Researcher: Which surface does this nanobody cover? The target is ribosomal protein bL28 from Mesorhizobium japonicum.

Target: MSRTCELTAKAVQTGNNVSHANNKTKRRFLPNLVNVTLISEALNQNVRLRISANALRSVEHRGGLDAFLAKADVKELSQRARLLKKQIAKKLAEQVAA

Starting nanobody: QVQLVESGGGLVQAGGSLRLSCAASGRFGSGYAVGWFRQAPGKEREFVAAIEWQDDDEYYADSVKGRFTISRDNAKNTVYLQMNSLKPEDTAVYYCAAYDLSAVPRRRKPYLSYWGQGTQVTVSS

Here is the predicted structure of the unmutated complex.
Amino acid sequence: MSRTCELTAKAVQTGNNVSHANNKTKRRFLPNLVNVTLISEALNQNVRLRISANALRSVEHRGGLDAFLAKADVKELSQRARLLKKQIAKKLAEQVAA
Amino acid sequence: QVQLVESGGGLVQAGGSLRLSCAASGRFGSGYAVGWFRQAPGKEREFVAAIEWQDDDEYYADSVKGRFTISRDNAKNTVYLQMNSLKPEDTAVYYCAAYDLSAVPRRRKPYLSYWGQGTQVTVSS
């Protein structure tokens, strides 16, 4: 069972490092995943996510979860993130109507 | 400056179909959606359906899901709303609008939204 970021479509990677003169032991490269609670202002709720540190930095840089999802390319989003994006976009459309 | 022109409205019997068109002149930013909104007499304007300009993701109000289909023709810069199984409750002025999805954190009035003039849809019983 792989551990994956719940925002970006990143998976656990396996790679080889050769160190100490011909050390051929495989090392697993796990993405740094953190458990965070992010606020969705559009949904008026807290969203608990397990995400990569890189994804969290991207969220912070873009100004929060809603802004991150609104600008994100759906090809780069996890399945859960795509569902969140749809919910948020629908809420925005309802606010535009009012 | 962007202009939106709706067409395709009219009178139809319940159970019938209509297809609305929204032709856009000008360009939107990549974070925009184009969608349909409607206002019946004495009611507030409500969301109907929208499609993202970049990714073709589709969104529907619960009242129309399964009956209406939104689509886009990139070559004609046009968004369509296929309305099937029409009900008298669908009678309204239908407006096309373009709006910025990335404006969510600034949930005041959308200052970058563009609206068409509206097209009347009347569904008789």

Modeller: A mostly helical surface near the C-terminus, with residues numbered sequentially along each chain. The target's Lys85, Lys86 and Lys90 form a basic stretch, which the binder meets with Glu52, Tyr59 and Asp62. Next comes a nonpolar strip of Ala89, Leu92, Ala93 and Val96, covered mainly by CDR3 and framework aromatics. All structures and changes in binding here are computed, not measured. Each mutant is compared with the template, the best design so far.

Researcher: I can only afford mutants that improve binding. Does Asp57→Trp with Tyr59→Lys qualify?

Modeller: It doesn't; predicted binding falls sharply, and no reliable pose emerges. In the template, Asp57 grazes the target's Val74, and Tyr59 rests against its Lys86 and Ala89. A lysine there might be repelled by the basic stretch, but the tryptophan could also be responsible.

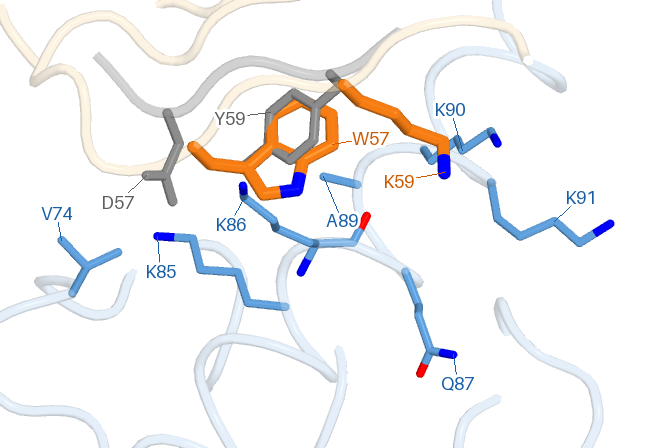
Tyr59→Lys and Asp57→Trp, laid onto the template's pose near the target's Val74, Lys86 and Ala89, with old side chains gray, new ones orange and target residues blue. These views use one predicted model apiece and draw its polar contacts as dashes; only those that persist from model to model count as bonds in the text.

Researcher: Do Asp55→Lys, Tyr59→Phe, Pro105→Thr and Arg107→Thr disrupt association?

Modeller: No, predicted association is about the same, so the template stays. Asp55 lies against the target's Val74, near the like-charged Asp73; Lys55 instead touches Ala72 and Asp73 and hydrogen-bonds to the Lys71 backbone. Phe59 keeps the target's Ala89 but loses Lys86, and both threonines give up marginal contacts. Gains and losses may cancel.

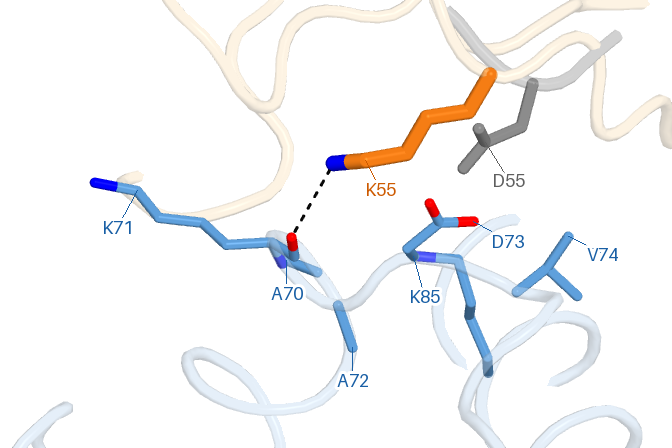
Asp55→Lys beside the target's Lys71, Ala72, Asp73 and Val74.

Researcher: True or false: Asp57→Lys, Tyr59→Phe, Val104→Asp and Pro110→Lys would cost some binding.

Modeller: True, the predicted loss is large, with no dependable pose. Asp104 puts a charge where valine meets the target's Leu92, and Lys57 adds positive charge near a basic surface. Either is a plausible cause. Phe59 is tolerated in the previous mutant, and Pro110 has no lasting contact to lose.

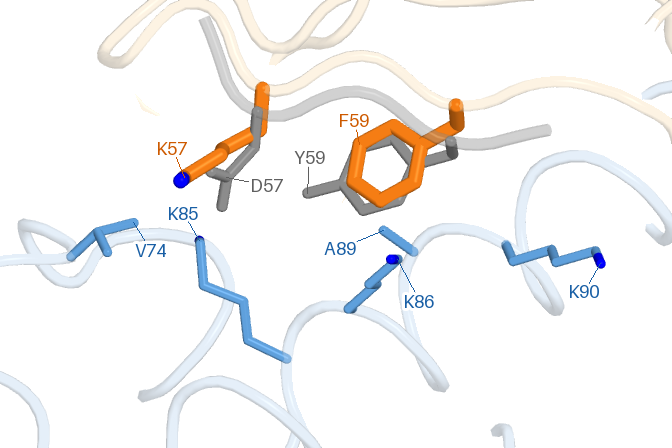
Tyr59→Phe and Asp57→Lys near the target's Val74, Lys86 and Ala89.

Researcher: Would Asp55→Tyr, Tyr99→Ile, Leu101→Thr and Arg107→Tyr earn a place in my budget?

Modeller: No, modelled binding drops steeply and the pose is uncertain. The binder's Tyr99 covers the target's Ala93 and Val96, while Leu101 covers Ala89 and Leu92. Shrinking both probably uncovers the nonpolar strip, though I can't separate that from the two new tyrosines.

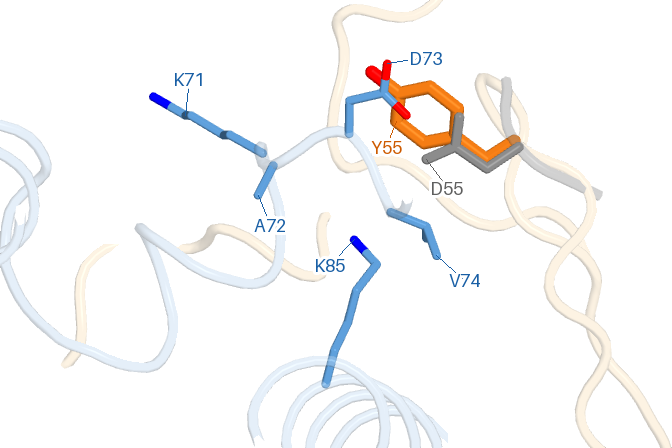
Asp55→Tyr near the target's Asp73, Val74 and Lys85.

Researcher: Is association disrupted by Asp55→His, Tyr59→Arg, Tyr99→Leu and Asp100→His?

Modeller: Yes, severely in the prediction, which finds no convincing pose. Arg59 brings a positive charge toward the target's Lys86, Leu99 removes the ring over Val96, and the histidines remove two acids from a binder facing several lysines. Any of these could contribute.

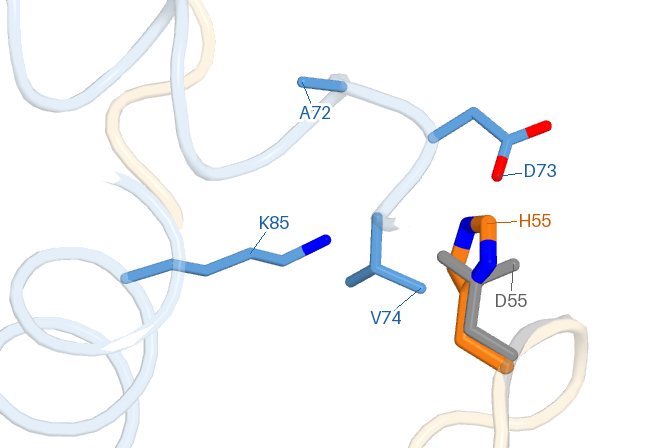
Asp55→His, laid onto the template's pose near the target's Asp73, Val74 and Lys85.

Researcher: True or false: the binder gives up binding with Asp57→Gln, Tyr99→Leu, Asp100→Phe and Pro105→His.

Modeller: True, predicted binding is weaker, and the pose again can't be trusted. The binder's Asp57 and Pro105 only brush the target, and Asp100 makes no stable contact. That makes the loss of Tyr99's ring from the nonpolar strip a suspect, without isolating it.

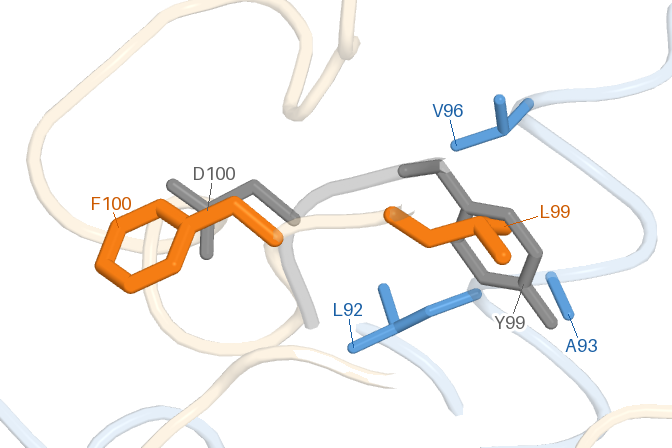
Tyr99→Leu and Asp100→Phe near the target's Leu92, Ala93 and Val96.

Researcher: Is Arg107→Lys alone an improvement worth paying for?

Modeller: It isn't; predicted binding is flat. The arginine only skims the target's Gln95, and the lysine finds no regular partner. Keeping the charge at the edge of the interface apparently changes little.

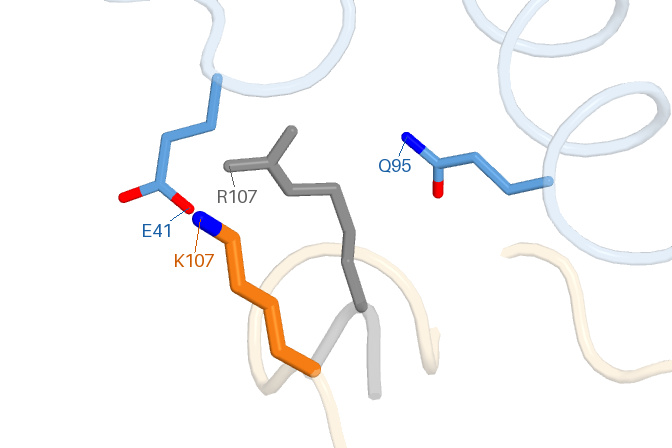
Arg107→Lys near the target's Glu41 and Gln95.

Researcher: Does Glu58→Asp with Pro105→Ile disrupt association?

Modeller: No, association is predicted to improve, and this becomes the template. Pro105 has only glancing contact with the target's Glu41 and Ala67, whereas Ile105 settles against Asp66 and Leu92, extending the nonpolar cover. Position 58 goes from grazing the target's Lys86 to hydrogen-bonding it through the binder's backbone.

Elsewhere, the binder's Tyr60 backbone bonds to Lys90 and Val104 reaches Val96, while Ser102 slips off Lys71. Either mutation could be behind the gain.

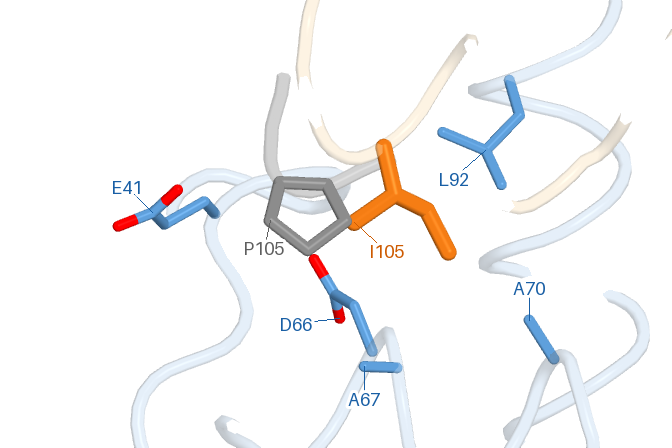
Pro105→Ile among the target's Glu41, Asp66, Ala67 and Leu92.

Researcher: True or false: Asp55→Val, Asp58→Asn, Val104→Tyr and Ile105→Leu would cost binding.

Modeller: True, binding is lost in the model. In this template Asp55 forms a salt bridge with the target's Lys85 and touches Val74; valine does neither. Asn58 keeps the backbone bond to Lys86, but the binder's Tyr60 loses its bond to Lys90. Tyr104 adds a hydrogen bond to the target's Gln95 and Leu105 adds contact with Ala70, yet these seem not to repay the losses along the basic stretch.

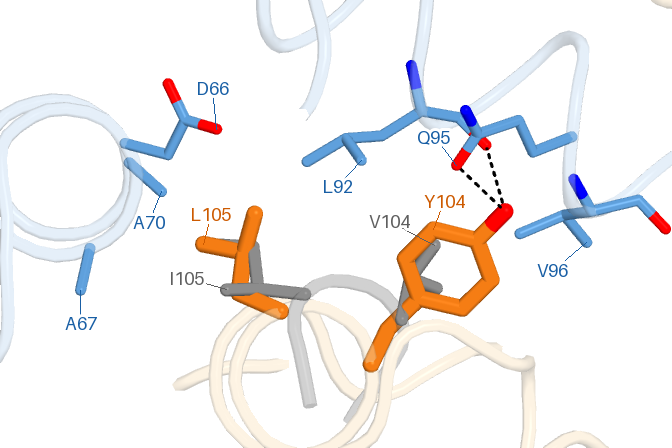
Ile105→Leu and Val104→Tyr near the target's Asp66, Ala70, Leu92, Gln95 and Val96.

Researcher: Should I spend anything on Glu52→Arg, Asp58→Phe, Ser102→Pro and Tyr111→Arg?

Modeller: Not on this prediction; binding goes down. Arg52 hydrogen-bonds to the target's backbone at Ala70, Lys71 and Ala72, but replaces the salt bridge to Lys85 with a like charge, which may be the cost. The binder's Asp55 also loses Lys85, and Tyr60 loses Lys90. Phe58 retains the backbone bond, while Pro102 and Arg111 make no lasting contact.

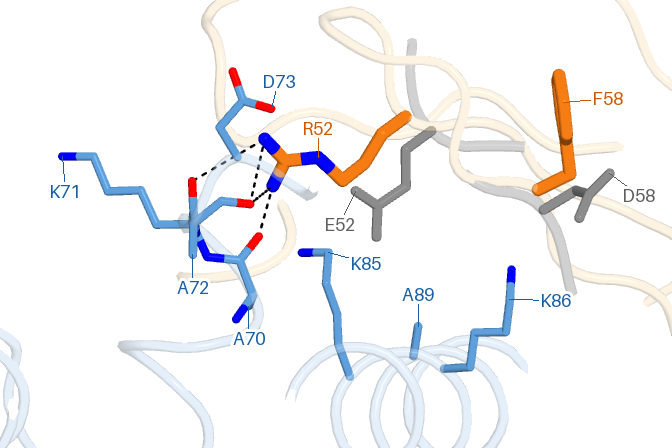
Glu52→Arg and Asp58→Phe near the target's Ala70, Lys71, Ala72, Lys85 and Lys86.

Researcher: Does Glu52→Phe by itself disrupt association?

Modeller: No, predicted association is strongly promoted, and this is the new template. The salt bridge to the target's Lys85 gives way to a ring lying against Lys85 and Ala89. Lysine has a long hydrocarbon stem, and covering it may be worth more than an exposed ion pair, without the repulsion arginine brings.

The binder's Asp57 gains a salt bridge to Arg82, Gln54 meets Asp73, and Phe37 reaches Ala93. The improvement comes despite Asp55 losing the target's Lys85, Tyr60 losing Lys90 and Phe47 losing Glu94.

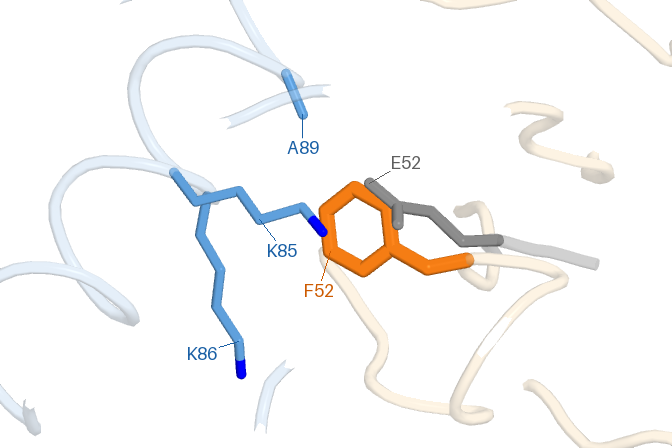
Glu52→Phe beside the target's Lys85, Lys86 and Ala89.

Researcher: True or false: Gly31→Thr, Ser102→Leu, Val104→Ile and Ser113→Pro would sacrifice some binding.

Modeller: False; the mutant gains predicted binding and becomes the template. Thr31 and Pro113 touch the target's Lys71 and Val96 from previously idle positions. Leu102 lies against Ala67 and Lys71, where serine only skims the surface. Ile104 keeps the target's Leu92 but gives up Gln95 and Val96.

The binder's Phe52 also reaches Lys86, Leu101 meets Leu92, and Arg106 bonds to the Arg62 backbone. Broader nonpolar cover is a likely explanation, though no single mutation can take the credit.

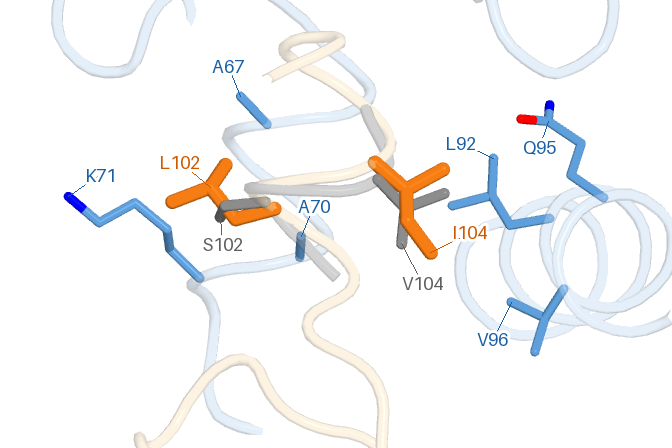
Val104→Ile and Ser102→Leu near the target's Ala67, Lys71, Leu92 and Val96.

Researcher: Does Tyr99→Arg make the cut as an improvement?

Modeller: It doesn't; predicted binding falls a long way. Tyrosine rests on the target's Val96, and arginine trades that for a hydrogen bond to the Gln95 backbone. The framework shifts too: Phe37 moves from the target's Ala93 and Ala97 to Glu94 and Gln95, and Arg45 swaps its bond to the Ala97 backbone for contact with Val96. This lone mutation suggests the nonpolar strip is a poor place for a charge.

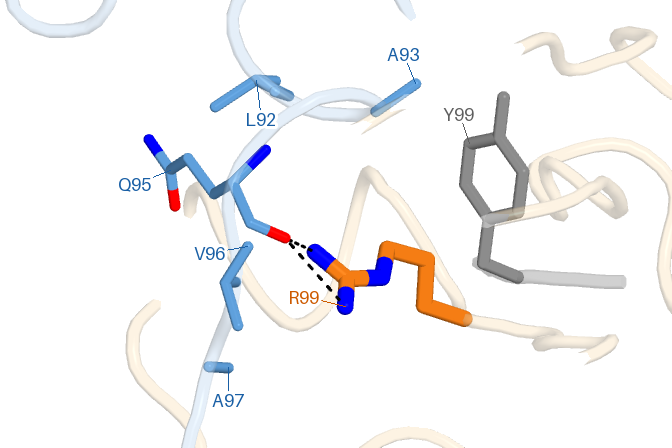
Tyr99→Arg near the target's Ala93, Gln95, Val96 and Ala97.

Researcher: Would Arg106→Leu upset the association?

Modeller: No, modelled association is essentially unaffected, and the template stays. Arginine bonds to the target's Arg62 backbone but sits near the positive Lys71. Leucine drops both interactions and just brushes Ala67, so the lost bond and relieved repulsion may balance.

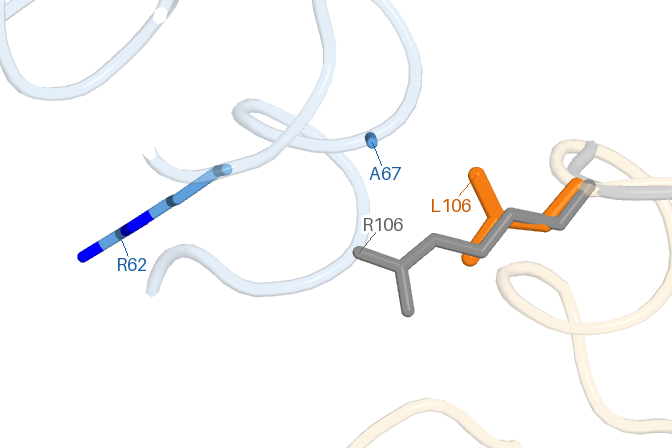
Arg106→Leu near the target's Arg62 and Ala67.

Researcher: True or false: Asp58→Tyr would cost binding.

Modeller: False; predicted binding is retained, with no gain to carry forward. The aspartate's salt bridge to the target's Lys86 disappears, but the backbone hydrogen bond to that lysine survives, as it does with asparagine and phenylalanine. The backbone seems to matter more here than the side chain.

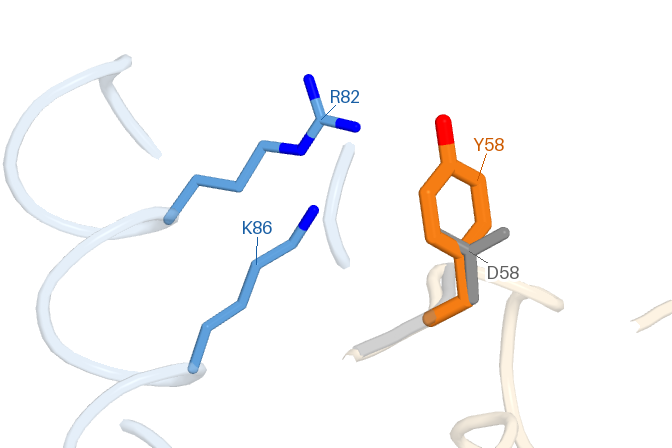
Asp58→Tyr near the target's Arg82 and Lys86.

Researcher: Does Tyr99→Phe qualify for my budget?

Modeller: No, computed binding is level. Both rings sit against the target's Val96, so the hydroxyl appears dispensable and the ring probably does the work.

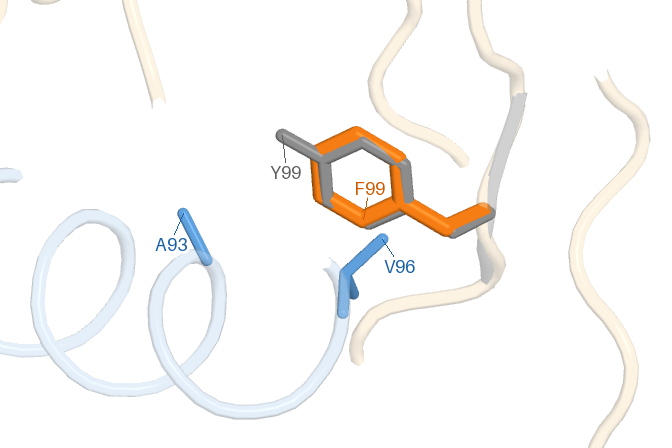
Tyr99→Phe beside the target's Ala93 and Val96.

Researcher: Do Thr31→Trp, Asp55→Trp, Tyr99→Trp and Leu102→Val disrupt association?

Modeller: Yes, predicted association is badly disrupted, leaving no credible pose. In the template, Thr31 touches the target's Lys71, Asp55 bonds to the Val74 backbone, Tyr99 covers Val96, and Leu102 spans Ala67 and Lys71. Three tryptophans may crowd these sites while valine shortens the reach, but the effects can't be separated.

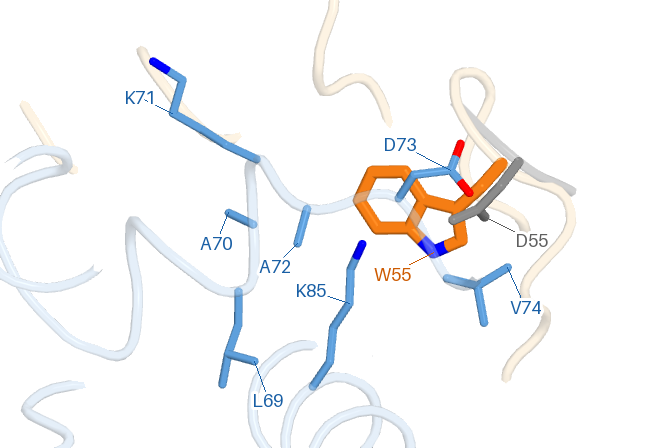
Asp55→Trp, laid onto the template's pose near the target's Lys71, Asp73, Val74 and Lys85.

Researcher: Which design comes out best, and what does this target want from a binder?

Modeller: The template carrying Gly31→Thr, Glu52→Phe, Glu58→Asp, Ser102→Leu, Val104→Ile, Pro105→Ile and Ser113→Pro. It is predicted to bind far better than the start, with a confidently modelled interface.

Best design: QVQLVESGGGLVQAGGSLRLSCAASGRFGSTYAVGWFRQAPGKEREFVAAIFWQDDDDYYADSVKGRFTISRDNAKNTVYLQMNSLKPEDTAVYYCAAYDLLAIIRRRKPYLPYWGQGTQVTVSS

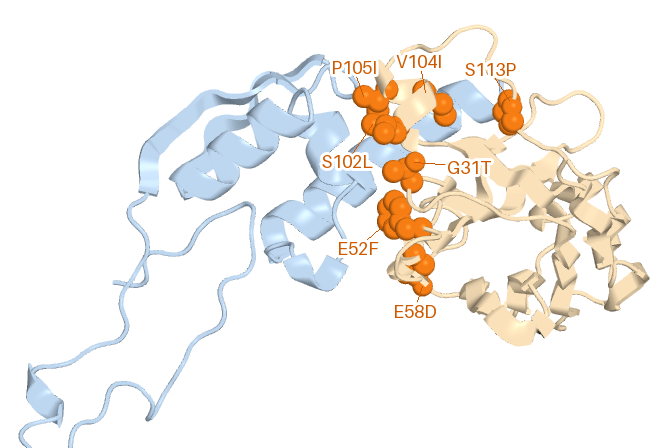
The whole final complex, with the target pale blue, the binder pale orange and side chains that differ from the start as orange spheres.

Modeller: The predictions favor nonpolar cover along the target's C-terminal helix. The clearest single-mutation evidence is for phenylalanine at binder position 52, against the target's Lys85, Lys86 and Ala89, and for tyrosine or phenylalanine at 99, against Val96. The binder's Phe37, Phe47, Pro113 and Trp115 complete the cover around Ala93 and Val96. Aliphatic side chains at 101, 104 and 105 surround the target's Leu92, while Leu102 and Thr31 meet Lys71, though their support comes from combined mutations.

Along the basic stretch, the favored design keeps Tyr59 against the lysines, with Asp57 and Asp62 pairing with the target's Arg82, Lys86 and Lys90. Binder positions 58, 106 and 107 tolerate the single substitutions tried. The predictions argue against arginine at 99 and, less directly, against smaller side chains at 99 and 101, positive charge at 52, 57 or 59, an acid at 104, and several bulky replacements at once.